Engineer: The binder covers a surface of helices and loops on a DUF5062 domain-containing protein from Vibrionales, where hydrophobic side chains lie among charged ones.

The target sequence, possibly one domain of the protein, is: MSKTAKLRNEDKLVKKALEIGGKMAKMQGFDLPDSPQPLRVKAIYLFLVDAKQIAPLPESKLDGANIKHRLALWIHKALPDNDPLK

The starting minibinder, 93 residues long, is: NEEEDPNSIGGKLRRLRELFRLLRQQIQLIREMREEHRRQARQIREMRENGSGATREEIRQAIRDLRSFGRFIPQIIRLFRTRFLRRLREILN

This is the structural model for those sequences.
Amino acid sequence: MSKTAKLRNEDKLVKKALEIGGKMAKMQGFDLPDSPQPLRVKAIYLFLVDAKQIAPLPESKLDGANIKHRLALWIHKALPDNDPLK
Amino acid sequence: NEEEDPNSIGGKLRRLRELFRLLRQQIQLIREMREEHRRQARQIREMRENGSGATREEIRQAIRDLRSFGRFIPQIIRLFRTRFLRRLREILN
């Protein structure tokens, strides 16, 4: 709870992470189909962990909210400093 | 000391534990994808029933999505398996 405080614009950052992560996966021949967001979030998370772009969550924190937060942190770091989502 | 060095015995054991933990999560994702694929098939059957309100175009699109999803699952299995084997060899080398 206190250690997983949401980022500013976290929901929009998650959408951006799914967009960019999906494009990265597609470039490697992995075209993620339309699916419910919780499944897409988990698939992109595991793709990024496997590609060594993000560190895996500990098992005690492996849930939908923490996965979204990890993706949001990842894309927040990758965006330019002047991006409106920062 | 030994666990901080990735090539020590302790470091290799830590890397193996993390690799198999990732594998378990990947297997669970595949199970969830198979369940979603079955749910989509059930939904199409419901859309074809009288009184559902679904148009023929909506049904055709749902069938295309189902087929795309069905092709995707073997692709992700192959990707995860290939990378798992490569990482396993790297740790044991």
């Amino acid at each position: 709870m206190s250690k997983t405080a949401k980022l500013r614009n976290e929901d929009k950052l998650v959408k951006k992470a799914l967009e960019i992560g999906g494009k990265m996966a597609k470039m490697q021949g992995f075209d993620l189909p339309d699916s419910p967001q919780p499944l897409r979030v988990k698939a992109i998370y595991l793709f990024l962990v496997d590609a060594k772009q993000i560190a895996p969550l500990p098992e005690s924190k492996l849930d939908g909210a923490n996965i979204k937060h990890r993706l949001a942190l990842w894309i927040h770091k990758a965006l330019p400093d002047n991006d409106p989502l920062k | 000391n030994e666990e901080e060095d990735p090539n020590s015995i302790g470091g290799k054991l830590r890397r193996l534990r993390e690799l198999f933990r990732l594998l378990r999560q990947q297997i669970q994702l595949i199970r969830e994808m198979r369940e979603e694929h079955r749910r989509q098939a059930r939904q199409i059957r419901e859309m074809r029933e009288n009184g559902s309100g679904a148009t023929r175009e909506e049904i055709r699109q749902a069938i295309r999505d189902l087929r795309s999803f069905g092709r995707f699952i073997p692709q992700i299995i192959r990707l995860f398996r290939t990378r798992f084997l490569r990482r396993l060899r790297e740790i044991l080398n």

How do they meet?

Analyst: The binder's first helix lies along target L39, K42 and L46 and reaches E59. Its second covers the target loop around F30 and extends to D50. All structures here are predicted, and every verdict on binding is computed from their interfaces, not measured. Each candidate is compared with the parent sequence, the best design so far.

Engineer: What does Q25D do, in the binder's first helix?

Analyst: It ranks better and is carried forward. Glutamine touches target L46 and L62, while the shorter aspartate keeps only L46. The contacts alone don't explain the gain.

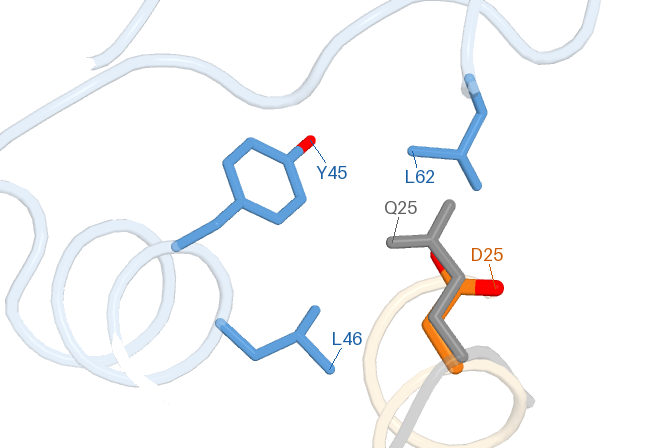
Q25D is shown near target Y45, L46 and L62, with the old side chain gray, the new one orange and target residues blue. Throughout, dashed lines are the polar contacts of just the one model drawn; a bond that most other predictions lack is treated as absent in the text.

Engineer: And D25G with E36M, in the same helix?

Analyst: The predicted effect is strongly negative, so the parent sequence stays. Binder D25 rests on target L46, and binder E36 on target P36 and L39, but this candidate has no reliable placement. Glycine may destabilize the helix, though either change could be responsible.

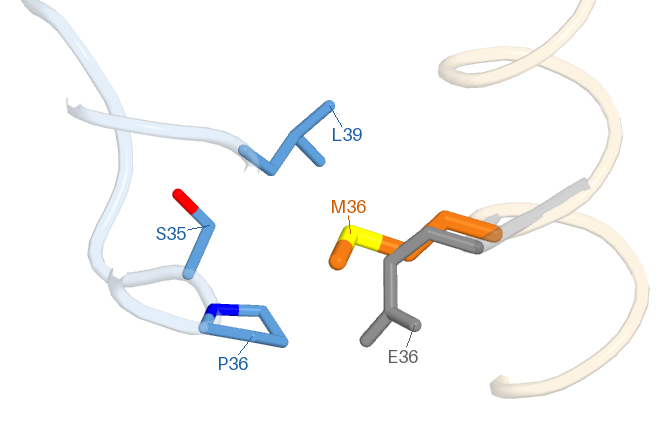
E36M is laid onto the earlier design's pose beside target S35, P36 and L39.

Engineer: What about L22G, also in the first helix?

Analyst: That candidate ranks far worse and is dropped. Leucine lies against target V49 and D50, and with glycine the binding arrangement becomes uncertain. Removing the side chain probably costs both packing and helix stability.

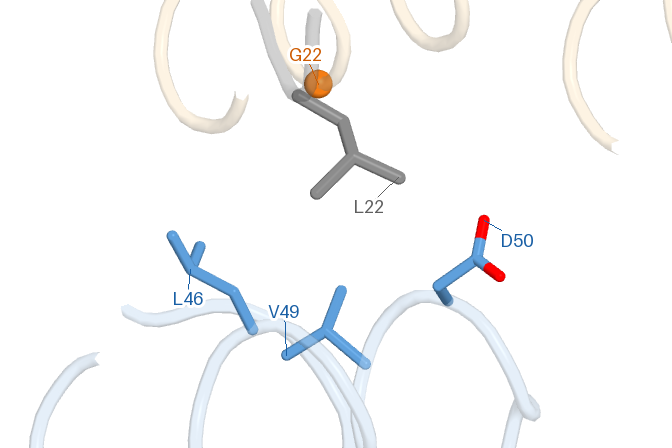
L22G appears with target L46, V49 and D50.

Engineer: How does D25I fare?

Analyst: By the model, it is much less likely to bind. Aspartate, which stays, contacts target L46, whereas isoleucine yields no dependable complex. Since glutamine and aspartate are both accommodated, the position may prefer a polar side chain that doesn't branch next to the backbone.

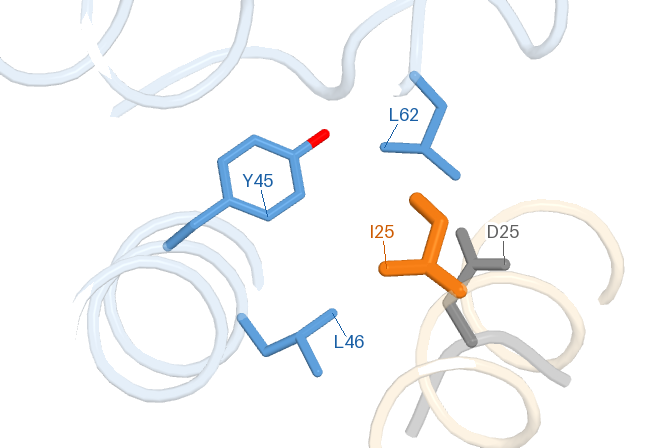
D25I is drawn beside target Y45, L46 and L62.

Engineer: Further along that helix, what comes of E32Y?

Analyst: It is expected to be a much weaker binder, so glutamate stays. Binder E32 lies against target K42 and forms a salt bridge with it. The tyrosine candidate can't be placed with confidence, plausibly because a bulky neutral ring cannot replace that charge pairing.

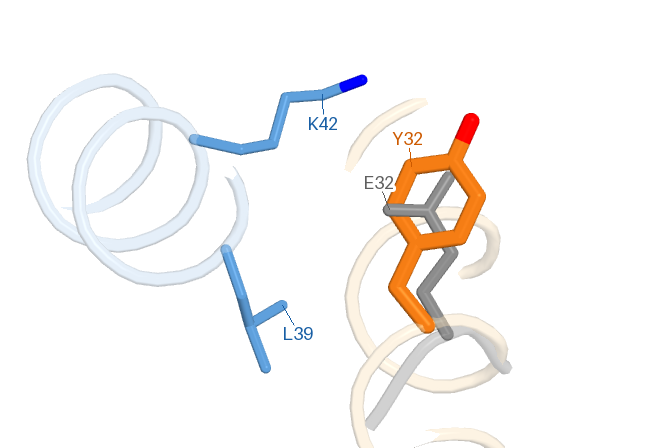
E32Y is shown with target L39 and K42.

Engineer: What about M33A in the first helix with T82I in the second?

Analyst: Together they rank far better, and both enter the parent sequence. Methionine rests on target L39, which alanine only grazes. Threonine has no consistent target contact, but isoleucine meets target F30. Binder F69 also shifts from target P33 to P36 and L39. Covering an aromatic ring may help, as may the room alanine leaves, but neither change is tested alone.

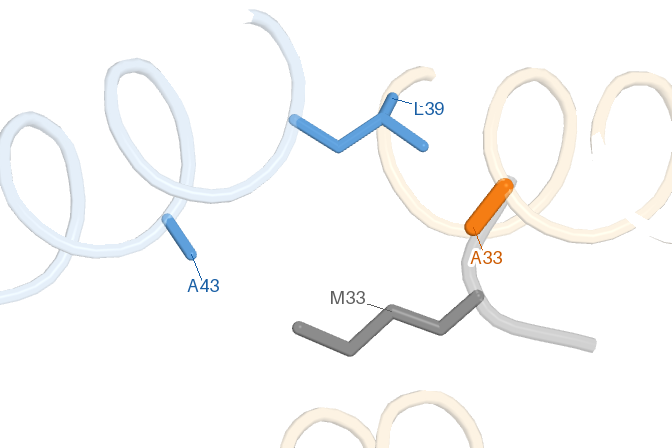
M33A appears beside target L39 and A43.

Engineer: And I76T, in the second helix?

Analyst: It has a large negative predicted effect and isn't kept. Isoleucine only brushes target L32 and A43, yet threonine leaves the model without a trustworthy pose. Such light contacts explain little. Perhaps isoleucine supports the binder's own hydrophobic packing.

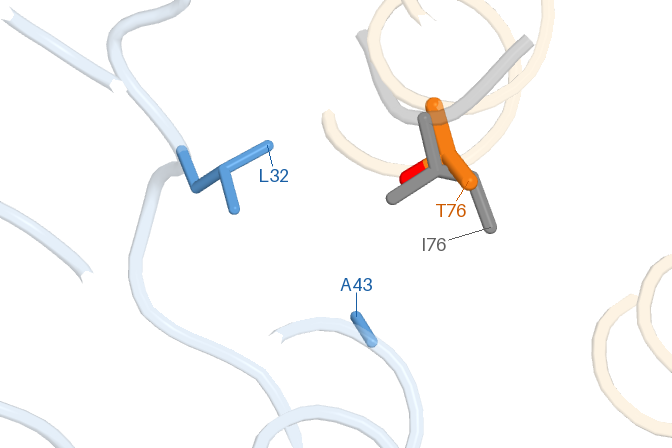
I76T is overlaid on the earlier design's pose near target L32 and A43.

Engineer: How do Q26M and Q75W do, one on each helix?

Analyst: The pair ranks worse, and both glutamines stay. At binder position 26, contact with target L46 fades. At 75, glutamine skims the target loop from F30 to P33, while tryptophan presses against it, reaches target A43 and hydrogen bonds to the backbone of F30 and D31. Binder E32 and R71 also gain packing against target K42 and P33, respectively. Added contact doesn't guarantee a better ranking, and the cost can't be assigned to either change.

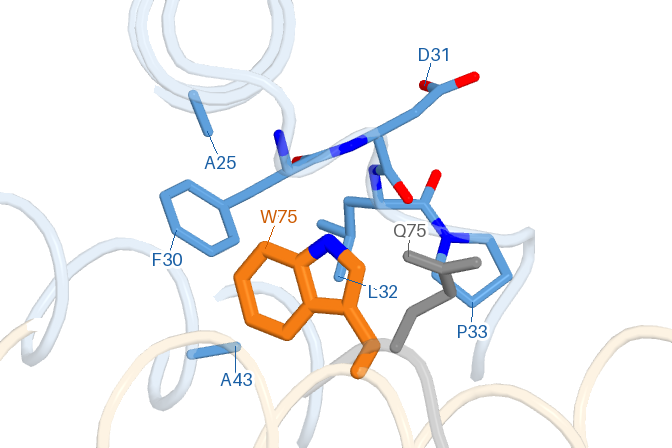
Q75W is shown among target A25, F30, D31, L32, P33 and A43.

Engineer: What happens with R21K in the first helix and R71Y in the second?

Analyst: The model makes binding much less likely, so neither is kept. Binder R21 forms a salt bridge with target E59, while lysine finds no lasting partner. Position 71 just grazes target P33 either way. Lysine's shorter reach may matter despite its matching charge, although tyrosine could contribute.

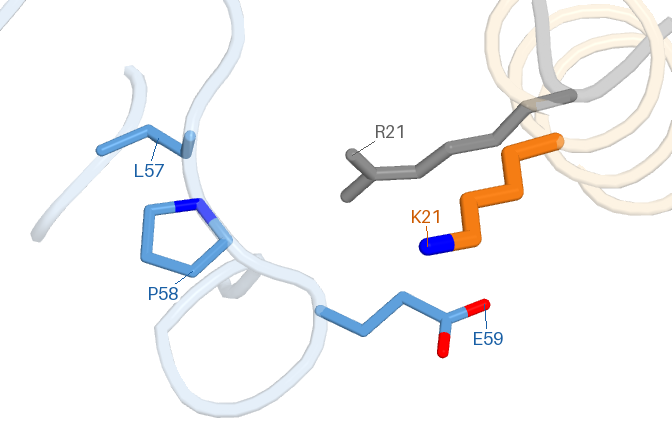
R21K appears with target L57, P58 and E59.

Engineer: And R83K with R87M, late in the second helix?

Analyst: This candidate ranks far worse, and the arginines stay. Both form salt bridges with target D50. Binder R83 also lies against target F47, and binder R87 hydrogen bonds to the D50 backbone. No convincing complex emerges after the changes, suggesting that this network helps position the helix.

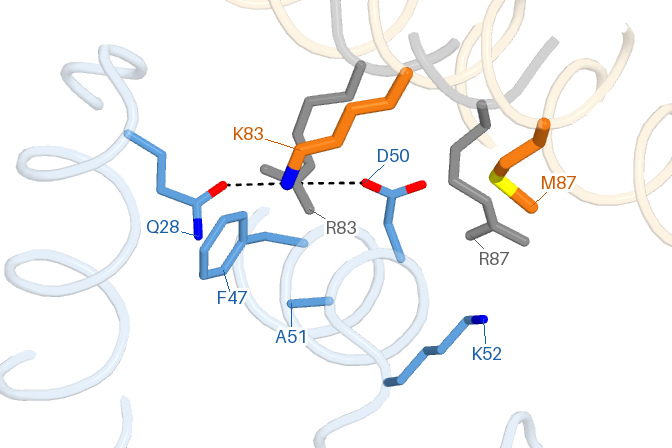
R83K and R87M are drawn with target Q28, F47, D50, A51 and K52.

Engineer: What about E36Q in the first helix with F69W in the second?

Analyst: A much weaker binder is expected, so the parent sequence stands. Glutamine keeps glutamate's contact with target L39 and adds P36. Tryptophan keeps phenylalanine's contacts with target S35, P36 and L39, adding P33 and a hydrogen bond to the S35 backbone. Elsewhere, binder Q26 and F80 gain target D50, while binder L29 loses target L39. The larger ring may shift the fit, but these contacts don't clearly explain the drop.

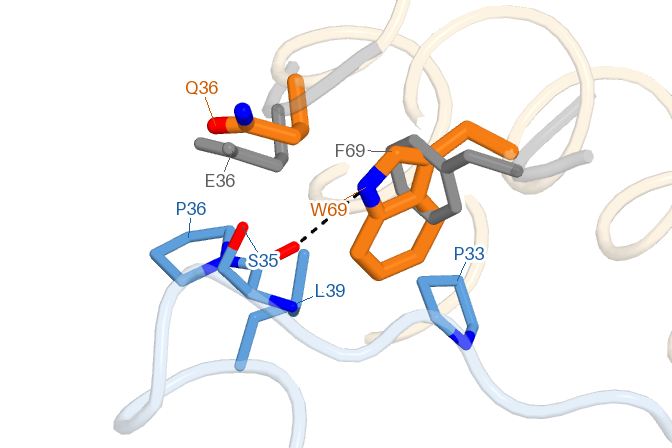
F69W and E36Q are shown near target P33, S35, P36 and L39, with the old binder laid onto the new pose.

Engineer: Back at binder position 22, how does L22Y do?

Analyst: Its predicted effect is sharply negative, and leucine remains. Leucine's fit against target V49 and D50 gives way to an uncertain pose. With glycine and tyrosine both faring badly, the site seems to favor a medium-sized hydrophobic side chain.

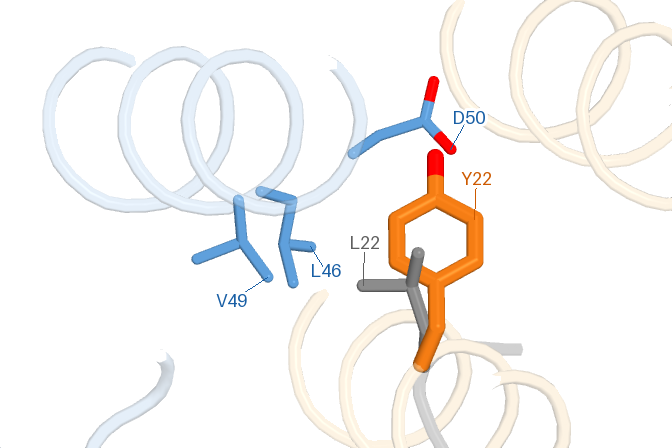
L22Y appears beside target L46, V49 and D50.

Engineer: What do F72L and I82W do in the second helix?

Analyst: They rank far worse and are set aside. Binder F72 contacts target S35, L39 and A43, whereas leucine meets L32 and P33. Binder I82 touches target F30, whereas tryptophan holds no stable contact. Losing either hydrophobic fit could account for the result.

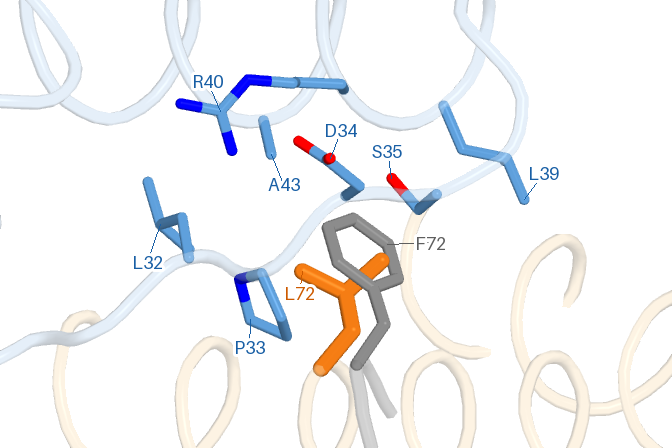
F72L is shown with target L32, P33, S35, L39 and A43.

Engineer: And F69D with R87E, on that same helix?

Analyst: Binding is far less likely by the model, and neither change survives. Binder F69 covers target S35, P36 and L39, and binder R87 pairs with target D50, but the candidate has no credible pose. Aspartate puts charge on a largely hydrophobic patch. Glutamate might suit nearby target K52, yet could repel D50. Either change may be costly.

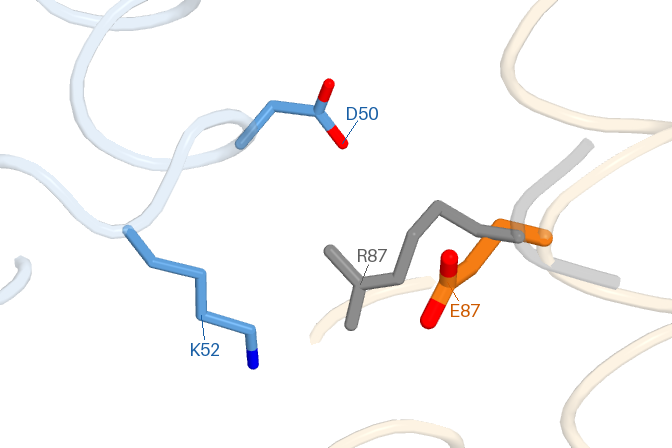
R87E is laid onto the earlier design's pose near target D50 and K52.

Engineer: What does L79M do, in the second helix?

Analyst: It is expected to be a stronger binder and becomes the parent sequence. Methionine retains leucine's contacts with target F30 and F47 and adds L32. Binder Q75 gains packing against target D31, and binder R83 against target F30. A longer, flexible side chain may fit this hydrophobic cluster more closely.

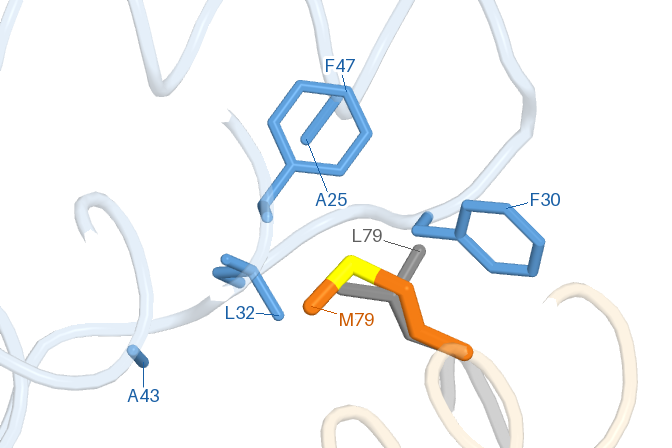
L79M is drawn among target A25, F30, L32, A43 and F47.

Engineer: How about S68N, earlier in that helix?

Analyst: It ranks about the same, so serine stays. Serine hydrogen bonds to the backbone of target D34, while asparagine only brushes P33 and D34. That bond appears dispensable.

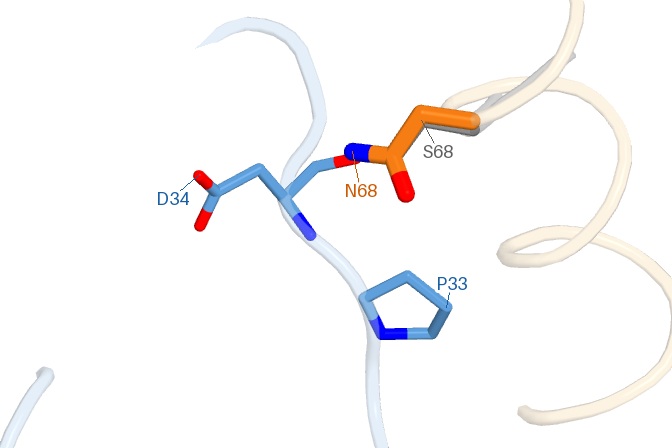
S68N appears next to target P33 and D34.

Engineer: What about L23R in the first helix and S52E in a binder loop?

Analyst: The predicted effect is positive, and both join the parent sequence. Neither position consistently touches the target, before or after. Elsewhere, binder F72 gains target L32 and binder F80 gains target A43 and F47, while binder R83 loses target F30. The benefit may be indirect, through charge or helix positioning, and can't be credited to one change.

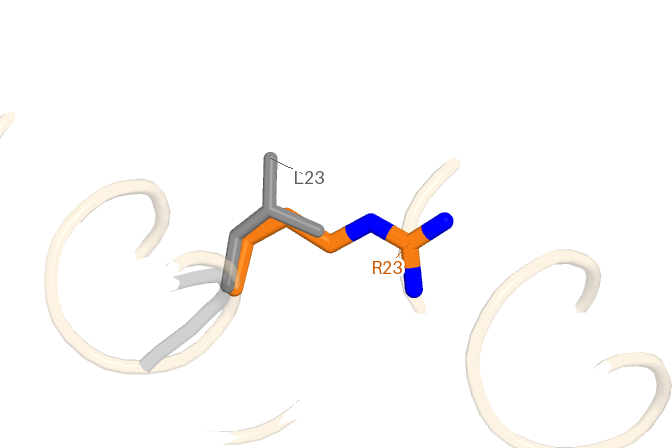
L23R is shown with no target residue close enough to be drawn.

Engineer: And R71V, in the second helix?

Analyst: The predicted effect is neutral, and arginine remains. Both side chains rest against target P33, so this contact seems not to need a positive charge.

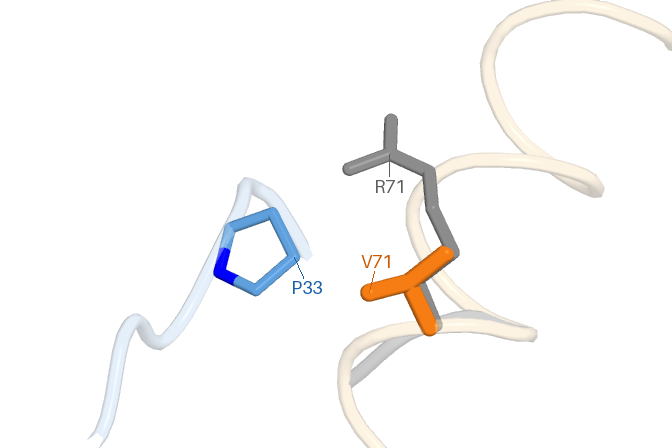
R71V is shown beside target P33.

Engineer: Which design is best overall?

Analyst: The one carrying L23R, Q25D, M33A, S52E, L79M and T82I. It ranks far better than the start, and its interface is predicted with confidence.

Its sequence is: NEEEDPNSIGGKLRRLRELFRLRRDQIQLIREAREEHRRQARQIREMRENGEGATREEIRQAIRDLRSFGRFIPQIIRMFRIRFLRRLREILN

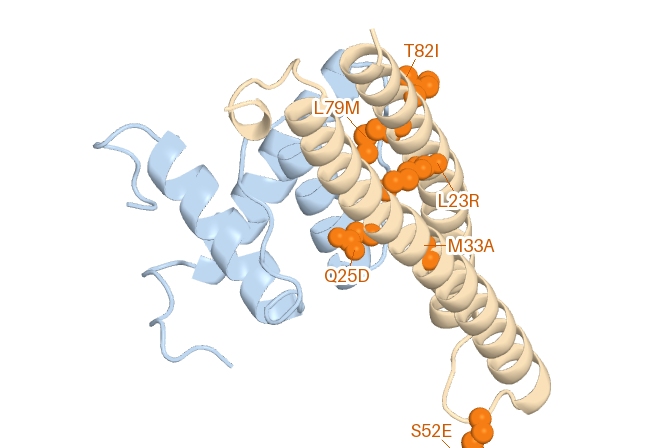
The whole final complex has the target in pale blue and the binder in pale orange, with side chains that differ from the start as orange spheres.

Engineer: What does this target want from a binder?

Analyst: The predictions favor hydrophobic side chains of fitting size across both helices. Binder M79 and I82 cover target F30, with M79 also reaching target L32 and F47. Binder F69 and F72 put aromatic rings against target L39, binder L29 and F80 meet target A43 and L46, and binder L22 sits against target V49.

Around that core, they favor complementary charges: binder E32 for target K42, arginines at binder 83 and 87 for target D50, and an arginine near target E59, supplied by binder R24 in the final design. Aspartate ranks best of the residues tried at binder 25, and isoleucine is preferred to threonine at 76, while 68 and 71 tolerate the changes tried.

They disfavor glycine or tyrosine at binder 22, isoleucine at 25, and disrupting the salt bridges. Candidates with tryptophan at 69, 75 or 82 also rank lower, though each carries a second change. By these predictions, fit and charge pairing are better guides than added bulk or extra contacts.